Interviewer: A phenylalanine juts from a helical patch on our target, a DUF721 domain-containing protein from Flavobacteriales.

The target sequence is: MFAFMKSNREPYAGWMMWLQIHYLRSMERNDAKPLKAAIQQFIRAHRMQGKLDEVDVVKAWGVVFGVFVEKQTRSLRLQLDGKLWVKLDSGPLKEELMMAKGKMVDLLNEELGRPLIKEIVIQ

The starting nanobody is: QVQLQESGGGLVQAGGSLRLSCAAAGRTSSLIAYGWFRQAPGKEREFVGTMHLALGYTYYADSVKGRFIISRDNAKNTVYLQMNSLKPEDTAVYYCAADDSKISRASDYTYWGQGTQVTVSS

A model of the two together, with the target as the first chain:
Amino acid sequence: MFAFMKSNREPYAGWMMWLQIHYLRSMERNDAKPLKAAIQQFIRAHRMQGKLDEVDVVKAWGVVFGVFVEKQTRSLRLQLDGKLWVKLDSGPLKEELMMAKGKMVDLLNEELGRPLIKEIVIQ
Amino acid sequence: QVQLQESGGGLVQAGGSLRLSCAAAGRTSSLIAYGWFRQAPGKEREFVGTMHLALGYTYYADSVKGRFIISRDNAKNTVYLQMNSLKPEDTAVYYCAADDSKISRASDYTYWGQGTQVTVSS
């Protein structure tokens, strides 16, 4: 319960809270085991989906921005709130890309086919 | 699938200017970036600069920043390297390269030209 409430996973908060309420009511009726398993499966599925989305973003990054930018990219991290954290090896490249962050979001989401990215943060 | 041909190389005095051209032919619609590289005799090929077509940014190696300018003619599938304030150290074979968004990448640009010689005399 409390672990997912501390996570930065706003899209999941409402229905996770709903699942917690039903889990507690299930425990009062001594039928908690099937509901607990369903809740754990939902949690695992969301963690899996986040990792799958991140793999898709890593692929789109290379396709959209090319080998030069890809070689300069140290890490990519996609948060569930849609922030894509980018570490670059080059300060001058960071400065160039910071001026184009909005267009980079558009290009990535177009390649992904869905609006996974809300914001790019370049470290 | 894409052929790149450099031109405009030659002999120039130190302090002079030279403009290289790279003409792209073939299926150019999937190209996402151009790069310029150079290789001096007995040395490894080195990066000179790049231009990303959709974002429009350019990026240069420190050794040429402020002296070299990458531009392109949108209508002709041609990218240029304007080289100003040339130094003897700029003597090399210059290569144009292109990156293709539809081809799986290993670790390098997808297409390469054959190169054009630039010689800067003191």

What meets that ring?

Designer: Target F68 lies against binder F47, T50 and Y59, numbering each chain sequentially rather than by antibody convention. The structures are models, so every effect on binding is a prediction, not a measurement.

Interviewer: The first trial is S to K at position 107 in the binder's CDR3, whose backbone hydrogen-bonds to target K71. Is predicted binding better or worse?

Designer: Neither; it looks about equal, so the start remains our baseline. Lysine keeps that bond, which probably depends little on the side chain.

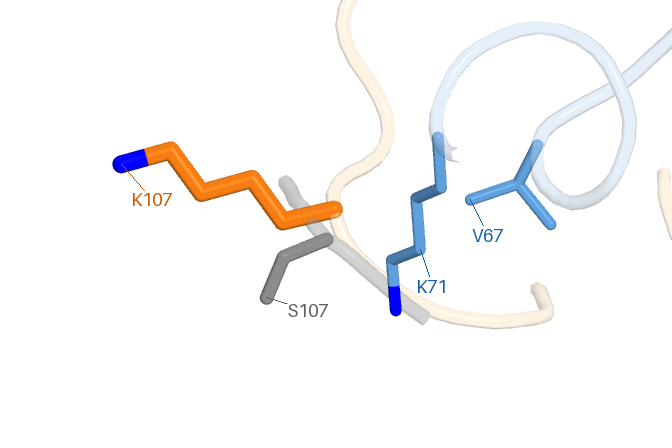
S to K at position 107, with the old side chain gray, the new one orange, and target V67 and K71 blue. Throughout, dashed lines are the polar contacts of just the one model drawn; the text counts only contacts that most of the models share.

Interviewer: Take Y to H at position 57 in CDR2, with S to N at position 101 in CDR3. The tyrosine touches target V69, L93, E96 and L97, and the serine touches V63. Does the pair reduce predicted binding?

Designer: Yes, sharply, and no reliable pose emerges. Histidine may be too polar for that greasy patch, but this trial cannot separate the substitutions.

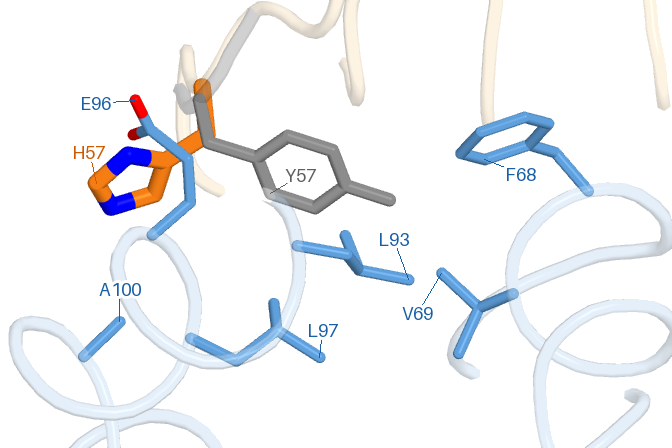
Y to H at position 57, overlaid on the earlier pose near target V69, L93, E96 and L97.

Interviewer: Binder R105 hydrogen-bonds to the backbone of target G62. How does binding shift with R to M at position 105?

Designer: It hardly shifts in the prediction, and arginine stays. Methionine finds no lasting contact, while binder S104 gains one with target V63, perhaps compensating.

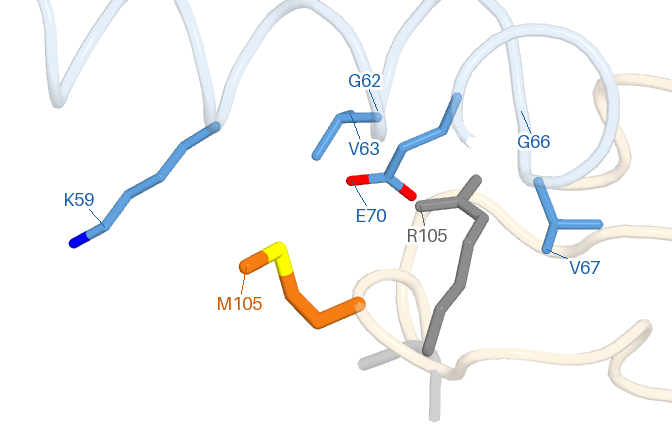
R to M at position 105, near target G62 and V63.

Interviewer: Back to the serine whose backbone bonds to target K71. Is binding better with S to N at position 107?

Designer: Yes, it is predicted to be better, and this becomes the baseline. Asparagine keeps the bond and also rests against K71, which may explain the gain.

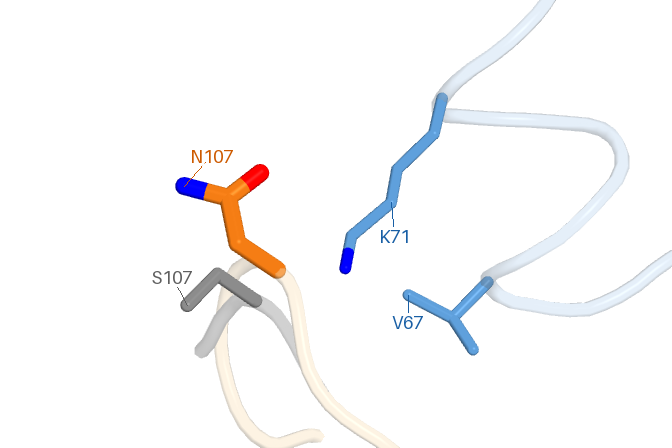
S to N at position 107, beside target V67 and K71.

Interviewer: In CDR2, H52 bonds to target V64's backbone and leans on F65. Does H to N at position 52 leave binding better or worse?

Designer: Neither; modelled binding is about equal, so the baseline stands. Asparagine bonds to target F65's backbone instead. Binder Y57 gains contact with target E96, while packing against target L107 and K71 is lost. These changes may cancel.

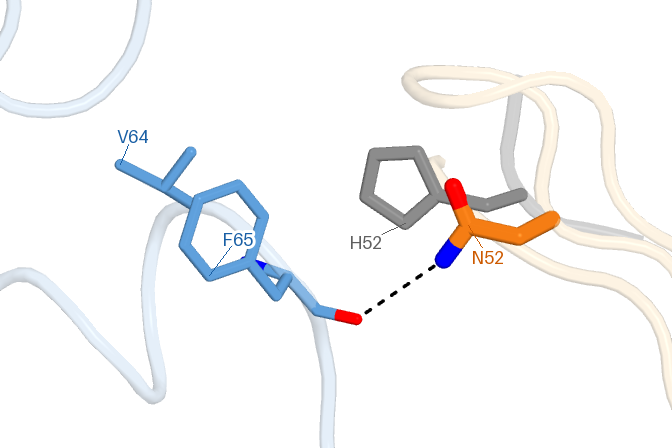
H to N at position 52, beside target V64 and F65.

Interviewer: In CDR3, D99 touches target G66 and V67 and bonds to V67's backbone, while binder S101 grazes target V63. Does D to I at position 99, with S to M at position 101, reduce binding?

Designer: Yes, predicted binding falls steeply, without a dependable pose. Isoleucine's side chain cannot hydrogen-bond, a plausible cause, though methionine could share the blame.

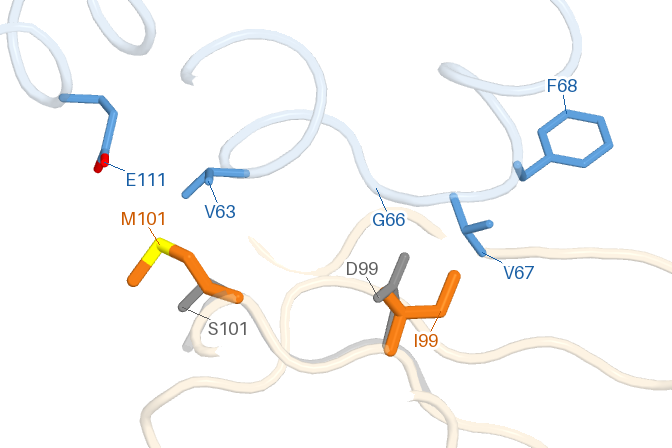
D to I at position 99 and S to M at position 101, overlaid on the earlier pose near target V63, G66 and V67.

Interviewer: Binder A106 has no consistent target contact. How does binding shift, if at all, with A to G at position 106?

Designer: Far downward in the prediction, leaving the pose uncertain. Contacts don't explain this; glycine may make CDR3 too flexible.

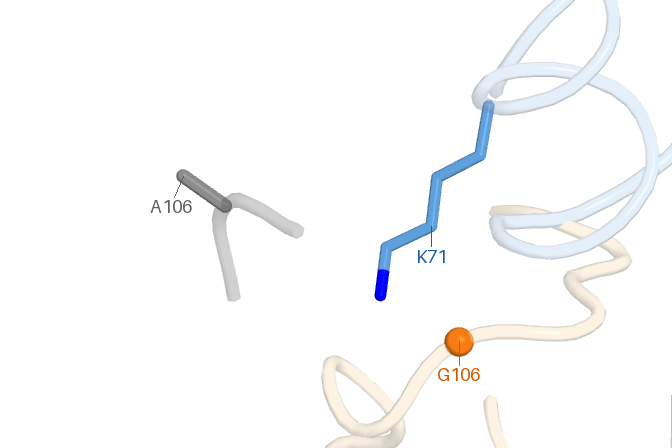
A to G at position 106, overlaid on the earlier pose near target K71.

Interviewer: Does the nanobody bind better with Y to H at position 57 alone, replacing the ring against target V69, L93 and L97?

Designer: No, it is predicted to bind far worse, with no convincing placement. This substitution is damaging by itself, probably because a smaller, polar ring covers those hydrophobic residues poorly.

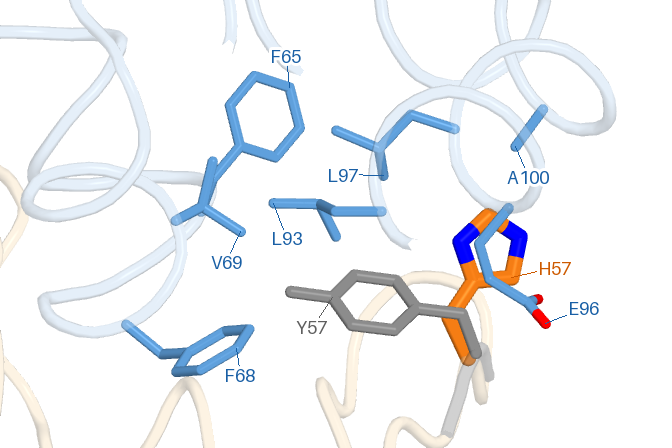
Y to H at position 57, overlaid on the earlier pose among target V69, L93 and L97.

Interviewer: Binder S101 only brushes target V63. Tell me whether S to K at position 101 leaves binding better or worse.

Designer: Neither; computed binding is similar, so serine stays. Lysine lies against target V63 and forms a salt bridge with E111, but shedding water and immobilizing a long side chain may offset that.

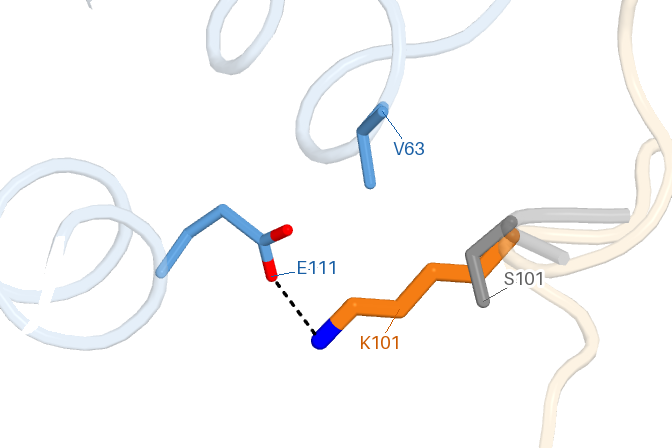
S to K at position 101, with target V63 and E111.

Interviewer: Does Y to F at position 57, again facing target V69, L93 and L97, reduce binding?

Designer: No, it increases predicted binding and joins the baseline. Phenylalanine touches target L93, E96 and L97. Binder H52 switches its bond from target V64's backbone to F65's, binder I32 reaches F65, and binder A54 loses target L107. The patch seems to prefer the least polar of the rings tried.

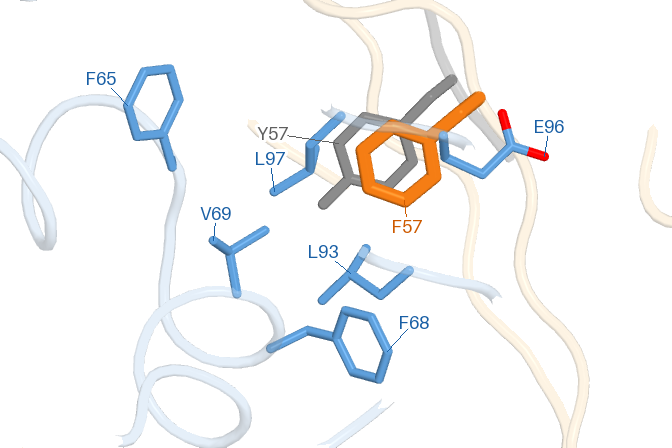
Y to F at position 57, among target V69, L93, E96 and L97.

Interviewer: Binder H52 now touches target F65 and bonds to its backbone. How does binding shift with H to F at position 52?

Designer: Predicted binding drops a long way, and no trustworthy pose remains. Phenylalanine is bulkier and cannot make the hydrogen bond that histidine and asparagine offer; either could matter.

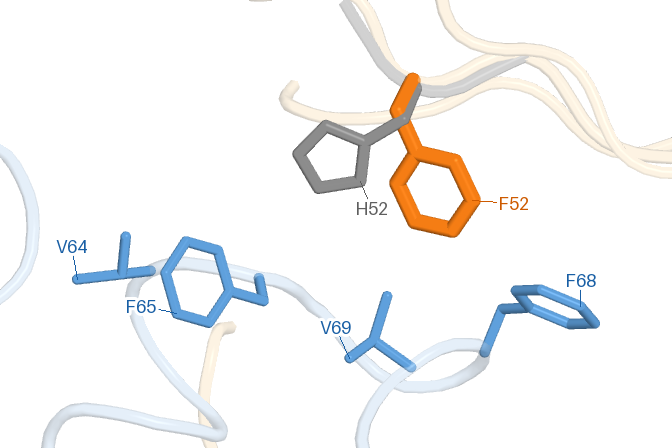
H to F at position 52, overlaid on the earlier pose near target V64 and F65.

Interviewer: Now pair H to N at position 52, facing target F65, with Y to I at position 59 in CDR2. That tyrosine touches target F68, P92 and L93 and hydrogen-bonds to S90. Is binding better?

Designer: Yes, the prediction improves, and both enter the baseline. Asparagine keeps the backbone bond. Isoleucine holds target F68, P92 and L93, trading S90 for E96. Binder I32 loses target F65, and binder F57 loses target L97. A compact hydrophobic group may fit better at 59, but it never appears alone, so credit belongs to the pair.

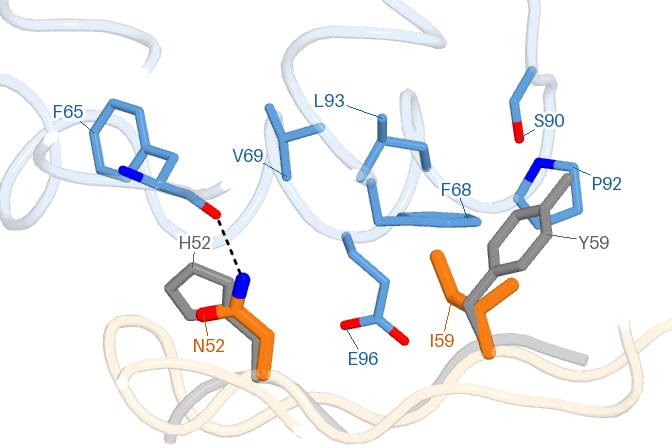
Y to I at position 59 and H to N at position 52, with target F65, F68, P92, L93 and E96.

Interviewer: Binder F57 touches target L93 and E96, and Y109 in CDR3 rests on target V67. Does F to Y at position 57, with Y to I at position 109, reduce binding?

Designer: Yes, greatly in the prediction, with no settled pose. Earlier designs tolerate tyrosine at 57, so losing the ring at 109 is the likelier cause, though that isn't isolated.

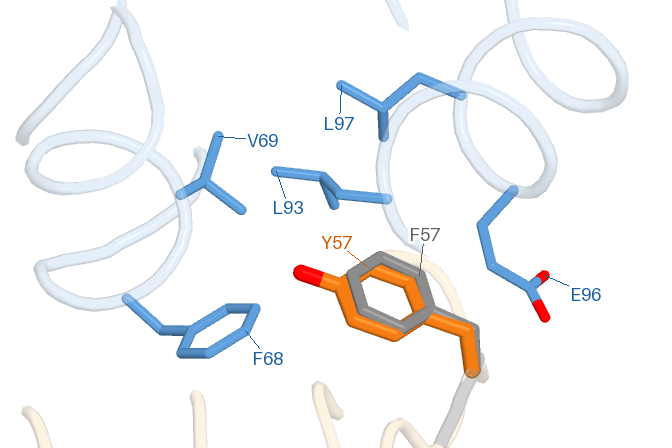
F to Y at position 57, overlaid on the earlier pose near target L93, E96 and L97.

Interviewer: Binder N107 lies against target K71 and bonds to it through its own backbone. Does N to H at position 107 leave binding better or worse?

Designer: Neither; expected binding is about equal, and asparagine stays. Histidine keeps the bond but loses the packing, so that packing may not fully explain asparagine's earlier gain.

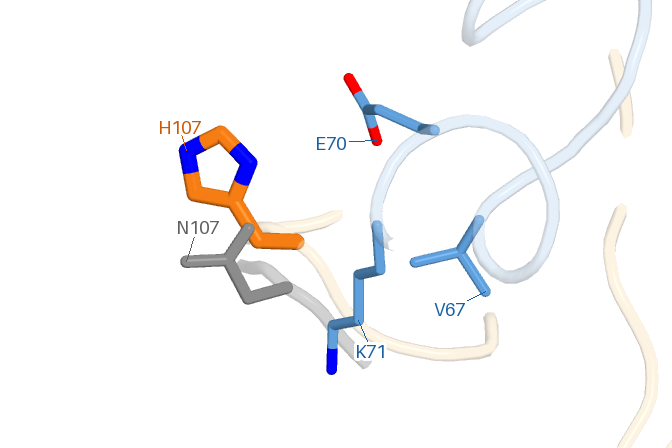
N to H at position 107, near target V67, E70 and K71.

Interviewer: In CDR1, I32 sits against target G66. Does I to V at position 32 reduce binding?

Designer: No, predicted binding holds, and the baseline is unchanged. The shorter valine only skims target V63, V64 and G66, suggesting that close packing here contributes little.

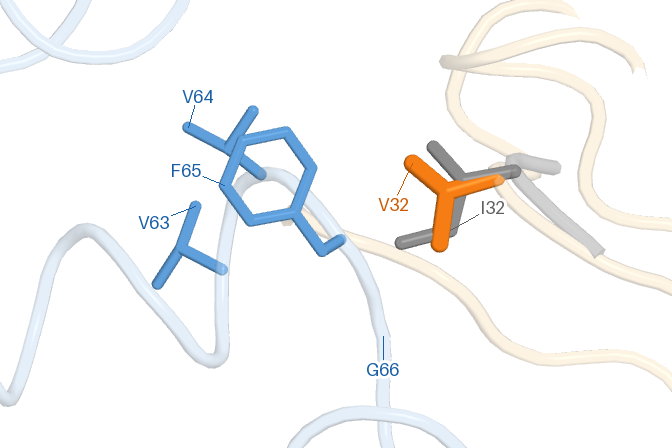
I to V at position 32, near target V63, V64, F65 and G66.

Interviewer: Which design comes out best overall?

Designer: The one combining H to N at position 52, Y to F at position 57, Y to I at position 59 and S to N at position 107. It is predicted to bind far better than the start, with a confidently modelled interface.

Its sequence is: QVQLQESGGGLVQAGGSLRLSCAAAGRTSSLIAYGWFRQAPGKEREFVGTMNLALGFTIYADSVKGRFIISRDNAKNTVYLQMNSLKPEDTAVYYCAADDSKISRANDYTYWGQGTQVTVSS

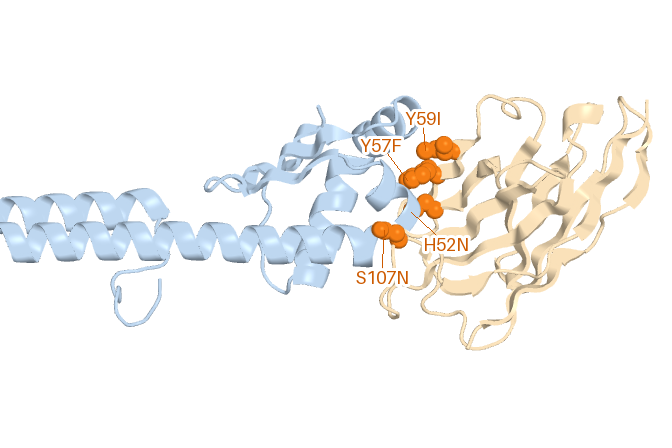
The final complex, with the target pale blue, the binder pale orange and the changed side chains as orange spheres.

Interviewer: What does this target want from a binder?

Designer: The predictions favor hydrophobic cover for its helices: binder F47, T50 and I59 around target F68, binder L55 against target F65 and M104, binder F57 on target L93, and binder Y109 on target V67. They also favor polar side chains that reach the target's backbone, asparagine or histidine at binder position 52 and probably aspartate at 99. At 107, the binder's backbone holds target K71, with asparagine preferred over serine and histidine about as good as asparagine.

They argue against histidine at 57, phenylalanine at 52 and glycine at 106, and less certainly against isoleucine at 99 or 109. An added salt bridge from position 101 brings no clear predicted benefit.